Designing a minibinder against an M48 family metallopeptidase

A histidine projects from a helix in the middle of this binding site, with small alanines and charged side chains on the turns around it. It belongs to our target, an M48 family metallopeptidase from the Patescibacteria group.

Target sequence, possibly one domain of the protein: MWTFRRKRTRRRTRRSAGRQPTKHYLAHKETARAFVHERLALHNAEYSFSYKRVFIKNQKSCWGSCSEKGNLNFNYKLLFLPPHIADYVIIHELCHLAELNHSPKFWSLVAQACPEYKACRKVLKTTTMRGVSYAYGSTTARTTARTA

Starting minibinder, 87 residues: QTLSEKIKEAAERLLERLKESGEERAARMFKAFIRSILQYIKETEEDDDAEVARFVLLMLERFREYFPPRSKRMFDRFIEALRAALQ

The predicted pose of the binder on its target:
């Protein structure tokens, strides 16, 4: 099940150098970075939240996350979601800058920019990251027959 | 002069005009746009300055679609000035 990563105490982990980046990730990483910064600017104009760095990731089970320090992480595969679904992910992580937990206050912040957030969550639950990647770069994926 | 310095110089002039004309919403949006563009430039791993400039101009074209209608002409002048400076 695809879901947003829970926030927790920062952990020192091995990054990228010990994991082999895919050709697909490398080919799209910079386009995804520009896309994410574009969408962040549009949505954050309303909130005016402060964040630190933006990281473009290729995590197997996470669309996005927000650290306690205000670092934003986004899966490069957001680039291949329907735009309004990718926007929901971006708005979700922006709102974590103000509310770390999924409290009623957090959801009221999300609803300000994305009133249809419940429908977006439902779509993400039925969307696999593997399916999205294969729809764009593979002819062999069975779960991605309908994805672009 | 770096791409970031060129953007900051052009952006400073537009931001002043927006504030002087009382366009507070447009000024707030524009600051968010420029902050994000500058952070993109800082964080990008792209080595080709022309390709980075291409992404920046593409972002600006998309921001224009959301910019308040009353201020779109000022935003277009900013894009034109930046495009010329990136030549």

At the start, the binder's helix 2 lies against that histidine, target His37. The following loop meets target Lys29, Glu30 and Arg33, while helix 3 runs past target Ala34, Glu38 and Leu42. All structures and binding effects here are computed rather than measured, so they may be mistaken. Each mutant is built on the running best and compared with it.

1. Q: What do S36A and Y40F, both in helix 2, do to the starting design? A: Together they are predicted to strengthen binding, and this mutant becomes the running best. Binder Ser36 hydrogen-bonds to the backbone of target His37 and touches Ala41, whereas Ala36 simply rests against His37. Binder Phe40 keeps the tyrosine's contacts with target Arg33, Ala34 and His37. Elsewhere, binder Tyr66 gains a hydrogen bond to target Arg39, and some packing is lost. Shedding hydroxyls may make this surface easier to bury, but neither substitution can be credited alone.

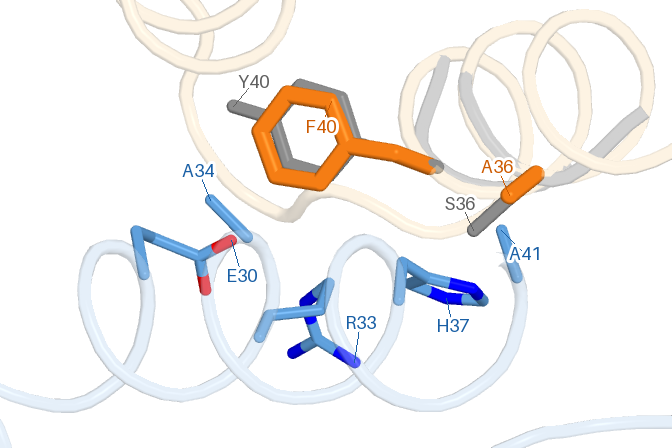
S36A and Y40F near target Arg33, Ala34, His37 and Ala41, with old side chains gray, new ones orange and target residues blue. These views use one predicted model apiece and draw its polar contacts as dashes; the text counts only contacts that most of the models share.

2. Q: How does M59Q in helix 3 fare? A: It is expected to hurt badly. Binder Met59 lies against target Ala34, and with glutamine the complex cannot be modelled reliably. A polar amide is probably a poor partner for alanine's methyl group.

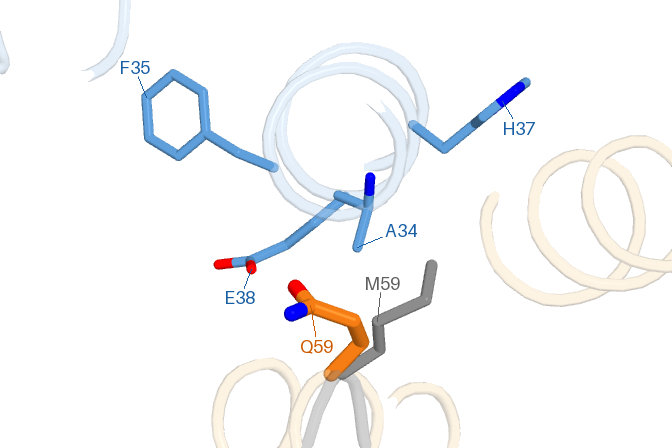
M59Q beside target Ala34, Phe35, His37 and Glu38.

3. Q: What about A53D with R62K, both in helix 3? A: This mutant is expected to be a much weaker binder, with no dependable placement on the target. Binder Ala53 has no lasting target contact, but Arg62 lies along target Glu38 and forms a salt bridge with it. Lysine keeps the charge but lacks arginine's broad hydrogen-bonding tip, which may matter, although the new aspartate could also be responsible.

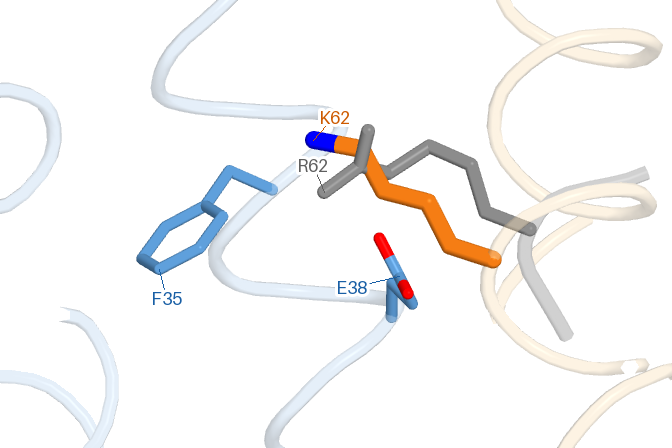
R62K with target Phe35 and Glu38.

4. Q: Suppose the loop after helix 2 takes T44V? A: The substitution is predicted to destabilize the complex greatly. Binder Thr44 hydrogen-bonds to target Glu30, while the similarly shaped valine can only touch it. The binder shifts, and its Met29 loses contact with target Ala45. The likely cost is a methyl group where a carboxylate had a hydrogen-bond donor.

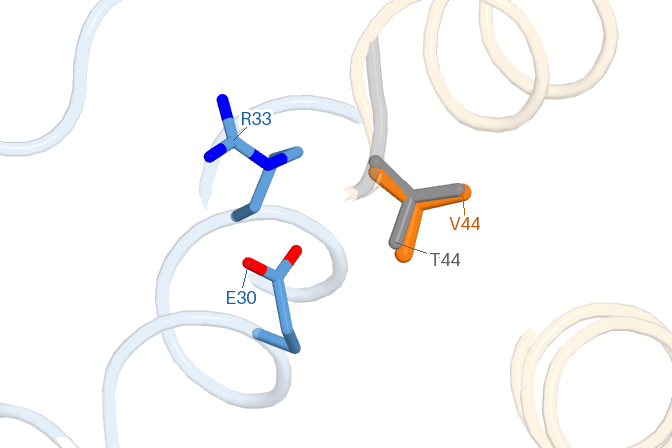
T44V next to target Glu30 and Arg33.

5. Q: What follows from R62Y in helix 3? A: It is predicted to weaken binding sharply, and no trustworthy arrangement emerges. Tyrosine is neutral and cannot reproduce the salt bridge from binder Arg62 to target Glu38, which suggests that this pairing matters.

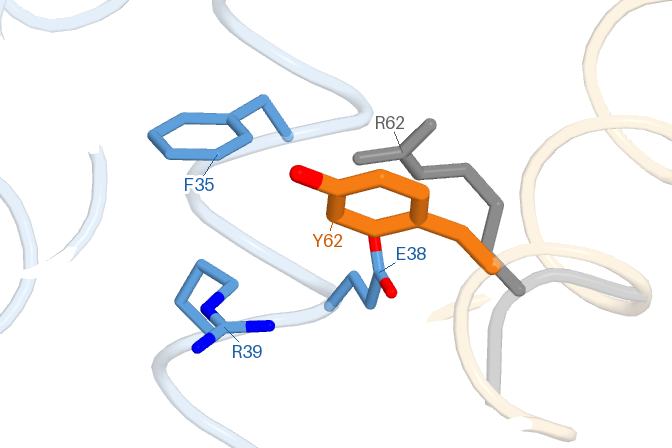
R62Y near target Phe35, Glu38 and Arg39.

6. Q: And F55Y, earlier in the same helix? A: Predicted binding is about the same, and the substitution is not kept. Either ring sits against target Glu30 and Thr31, and the added hydroxyl finds no hydrogen-bond partner on the target. Binder Met29 again loses target Ala45, so that contact seems dispensable.

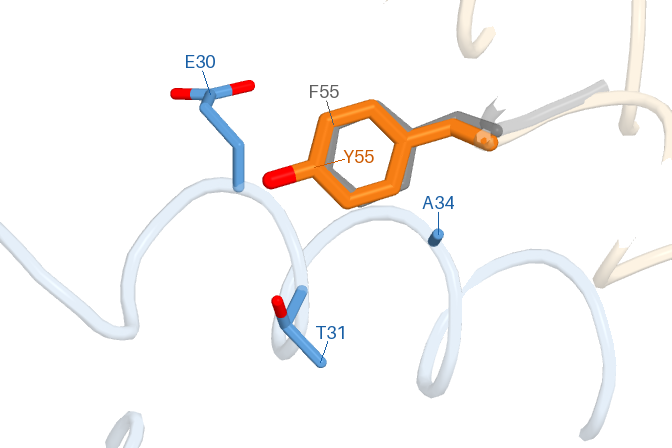
F55Y with target Glu30, Thr31 and Ala34.

7. Q: What does E43W do in helix 2? A: It is expected to hurt greatly, leaving the binder's position uncertain. Binder Glu43 hydrogen-bonds to target His37 and to the backbone of target Val54, linking a helix and a strand. A bulky indole cannot accept hydrogen bonds as a carboxylate does, which plausibly explains the loss.

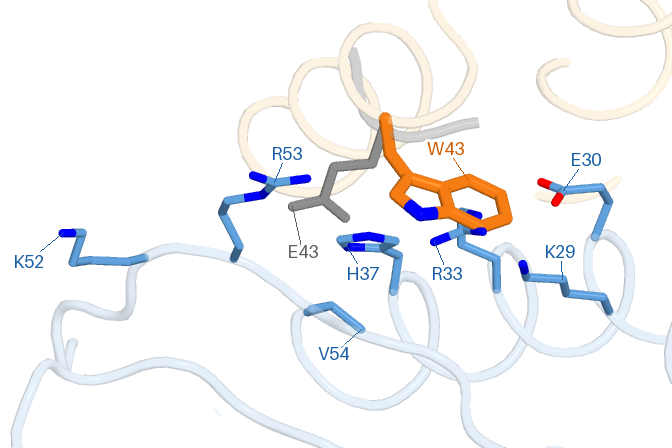
E43W among target Arg33, His37, Lys52, Arg53 and Val54.

8. Q: How do E45R in the loop and A85F in helix 4 work out? A: The pair is predicted to destabilize the complex severely, and no reliable structure results. Binder Glu45 forms salt bridges with target Lys29 and Arg33, despite sitting near the like-charged Glu30. Binder Ala85 makes no persistent target contact. Reversing the charge beside two basic residues is the likelier cause, though it is not tested alone.

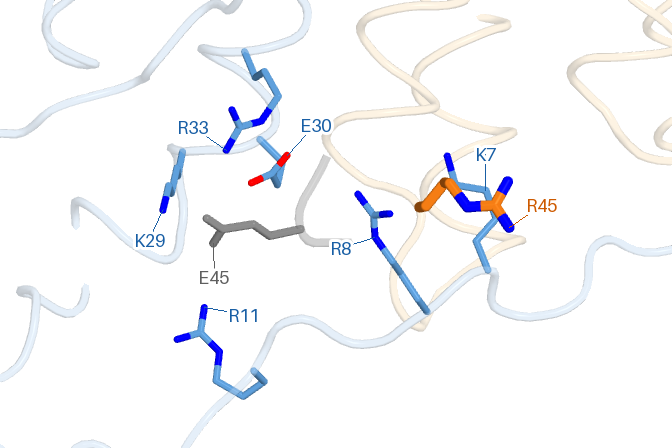
E45R near target Lys29, Glu30 and Arg33.

9. Q: What happens with T2S at the amino terminus and A36L in helix 2? A: The result is expected to be a far weaker binder, and its placement is unresolved. Binder Thr2 has no regular partner on the target, while Ala36 sits directly against target His37. Leucine may be too large for that space, although T2S could contribute.

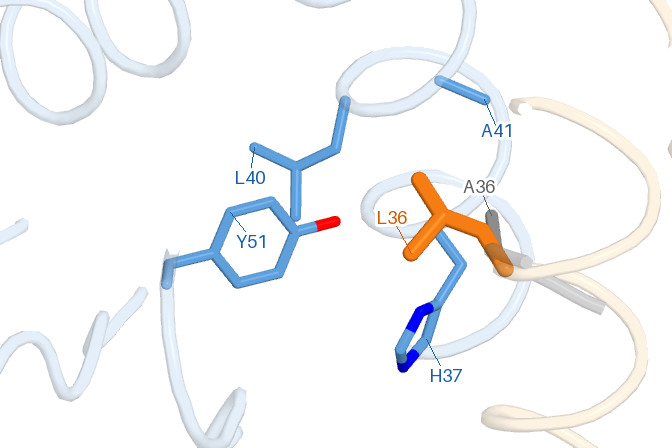
A36L with target His37, Leu40, Ala41 and Tyr51.

10. Q: What does the charge reversal K6E do in helix 1? A: It is predicted to leave binding essentially unchanged and is not carried forward. Neither lysine nor glutamate holds a contact with the target, so charge here appears to matter little.

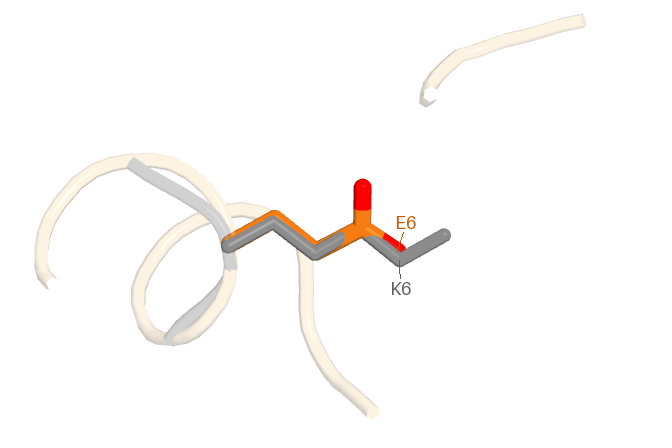
K6E, with no target residue close enough to be drawn.

11. Q: How about Q39L and F40W, neighbors in helix 2? A: They are predicted to weaken binding substantially, and the model settles on no convincing complex. Binder Gln39 touches target His37 and hydrogen-bonds to the backbone of target Lys52, while binder Phe40 covers target Arg33, Ala34 and His37. Leucine cannot make that bond, and tryptophan may crowd the target helix. Either could account for the result.

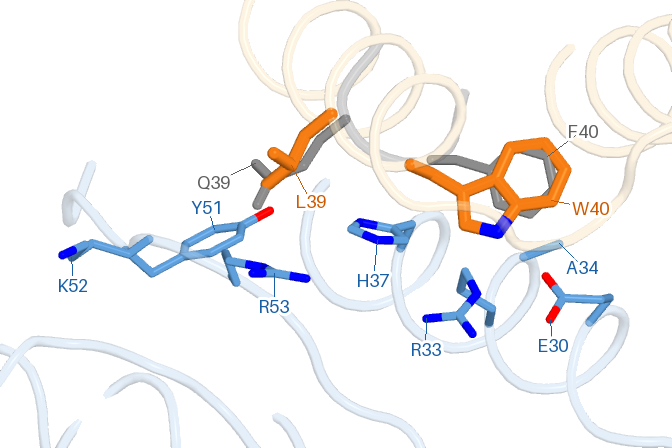
Q39L and F40W near target Arg33, Ala34, His37 and Lys52.

12. Q: What is the effect of A36Y on its own? A: It is expected to hurt severely, with no credible binding geometry. A large ring replaces the methyl group facing target His37. Serine and alanine fit here, while the leucine and tyrosine mutants both fare poorly, suggesting that the helices approach too closely for bulk.

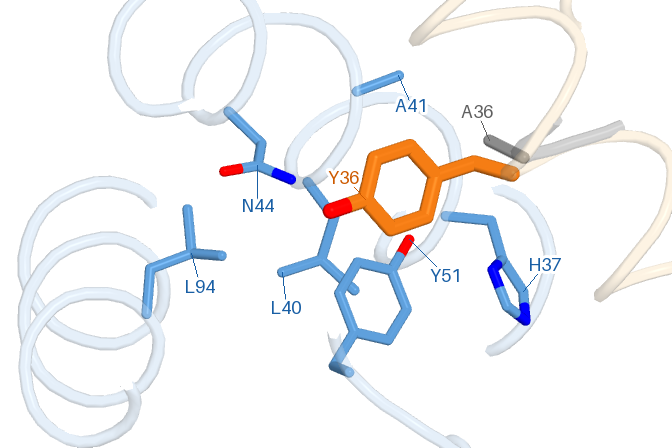
A36Y among target His37, Leu40, Ala41, Asn44 and Tyr51.

13. Q: Where does F63I in helix 3 lead? A: It is predicted to stabilize the complex, and it joins S36A and Y40F in the running best. Binder Phe63 has had no steady target contact since the first mutant, whereas Ile63 rests against target Glu38. Binder Phe33 regains target Leu42, and binder Tyr66 adds a hydrogen bond to target Glu38. The smaller, branched side chain may let the helices seat better, outweighing the lost contacts of binder Arg25 and Met29 with target Glu46 and Ala45.

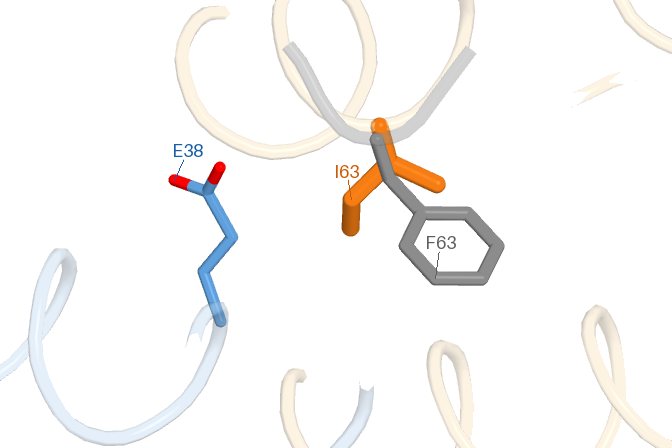
F63I beside target Glu38.

14. Q: What comes of A32Q in helix 2? A: It is expected neither to help nor to hurt appreciably, so alanine stays. Binder Ala32 only grazes target Ala41. Glutamine reaches target Ala41, Asn44 and Ala45 and hydrogen-bonds to Asn44. The added contacts bring no predicted gain, perhaps because ordering and desolvating a flexible amide costs as much as it returns.

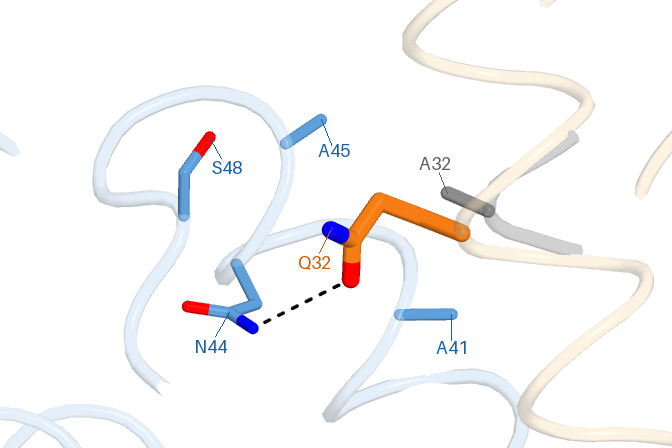
A32Q with target Ala41, Asn44, Ala45 and Ser48.

15. Q: What if K42E in helix 2 accompanies M59Q? A: This mutant is expected to be a much weaker binder. Binder Glu42 just brushes target Arg53, where lysine had no stable contact, and binder Gln59 touches target Ala34 as methionine does. The binder shifts, and its Glu43 loses contact with target Arg53. The second mutant points to glutamine as the probable cause, though K42E is not tested separately.

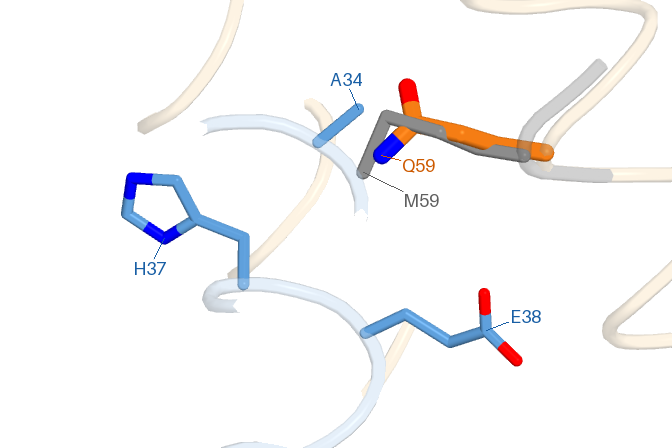
M59Q near target Ala34, His37 and Glu38.

16. Q: How does the loop substitution D47E turn out? A: Predicted binding hardly moves, and the running best stands. Neither acid engages the target consistently. Binder Gln39 loses its hydrogen bond to the backbone of target Lys52, hinting that this bond is not essential.

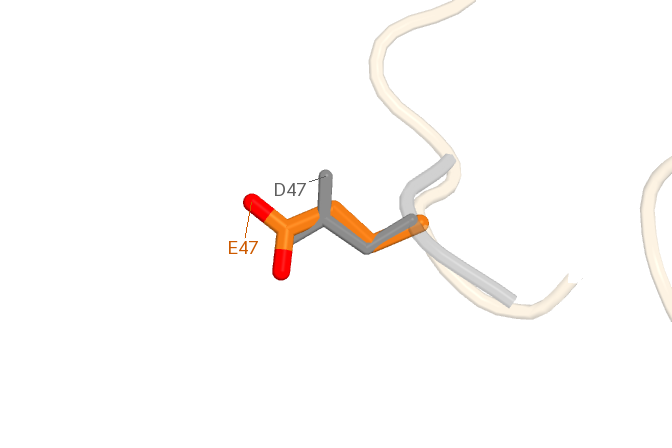
D47E, with no target residue near enough to show.

17. Q: What does R62S do in helix 3? A: It is predicted to weaken binding greatly, and the binder cannot be placed with confidence. Serine is short and uncharged, so it cannot form the salt bridge to target Glu38. Taken with the tyrosine and lysine mutants, this suggests that arginine's charge, reach and shape work together.

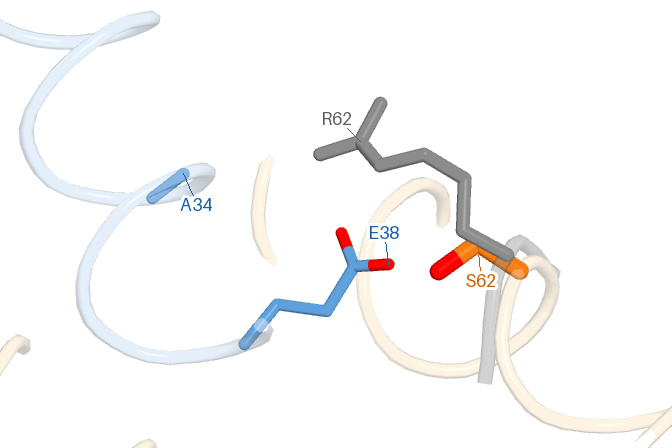
R62S with target Ala34 and Glu38.

18. Q: And T44N in the loop with M59W in helix 3? A: These substitutions are predicted to destabilize the complex markedly, leaving its structure in doubt. Asparagine can donate a hydrogen bond, but may not meet target Glu30 as binder Thr44 does. Tryptophan may overfill the space that binder Met59 occupies against target Ala34. Their effects cannot be separated.

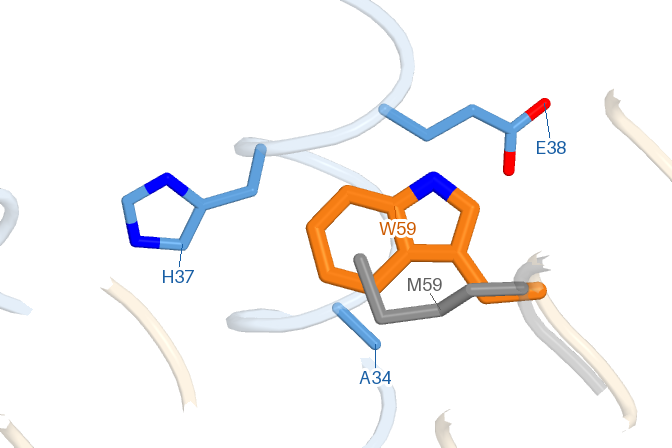
M59W beside target Ala34, His37 and Glu38.

The best design overall is mutant 13, carrying S36A, Y40F and F63I. It is expected to be a much stronger binder than the starting design, and its interface is modelled with confidence.

Final sequence: QTLSEKIKEAAERLLERLKESGEERAARMFKAFIRAILQFIKETEEDDDAEVARFVLLMLERIREYFPPRSKRMFDRFIEALRAALQ

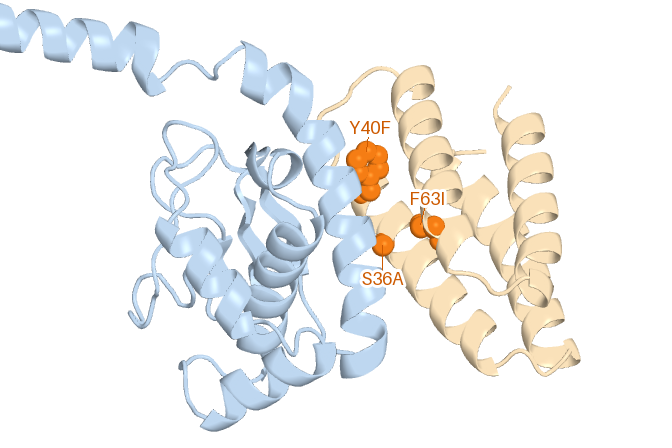
The whole final complex, with the target pale blue, the binder pale orange and the side chains changed by S36A, Y40F and F63I as orange spheres.

What, then, does this target want from a binder? Around target His37, the predictions favor a small side chain at binder position 36 and phenylalanine at 40, changes tested only as a pair. Binder Gln39 and Glu43 flank that histidine and reach the neighboring strand's backbone. In the loop, they favor a threonine hydroxyl at 44 for target Glu30 and, less certainly, an acid at 45 for target Lys29 and Arg33.

Along helix 3, the predictions favor methionine at 59 against target Ala34, with arginine at 62 and isoleucine at 63 against target Glu38. Position 55 accepts phenylalanine or tyrosine. Binder Phe33 and Tyr66 cover target Leu42, though neither is varied. The things to avoid appear to be extra bulk where the helices meet, a polar amide at 59, and removal of the polar partners at 43, 44 and 62. Additional contacts at the rim do not by themselves improve predicted binding.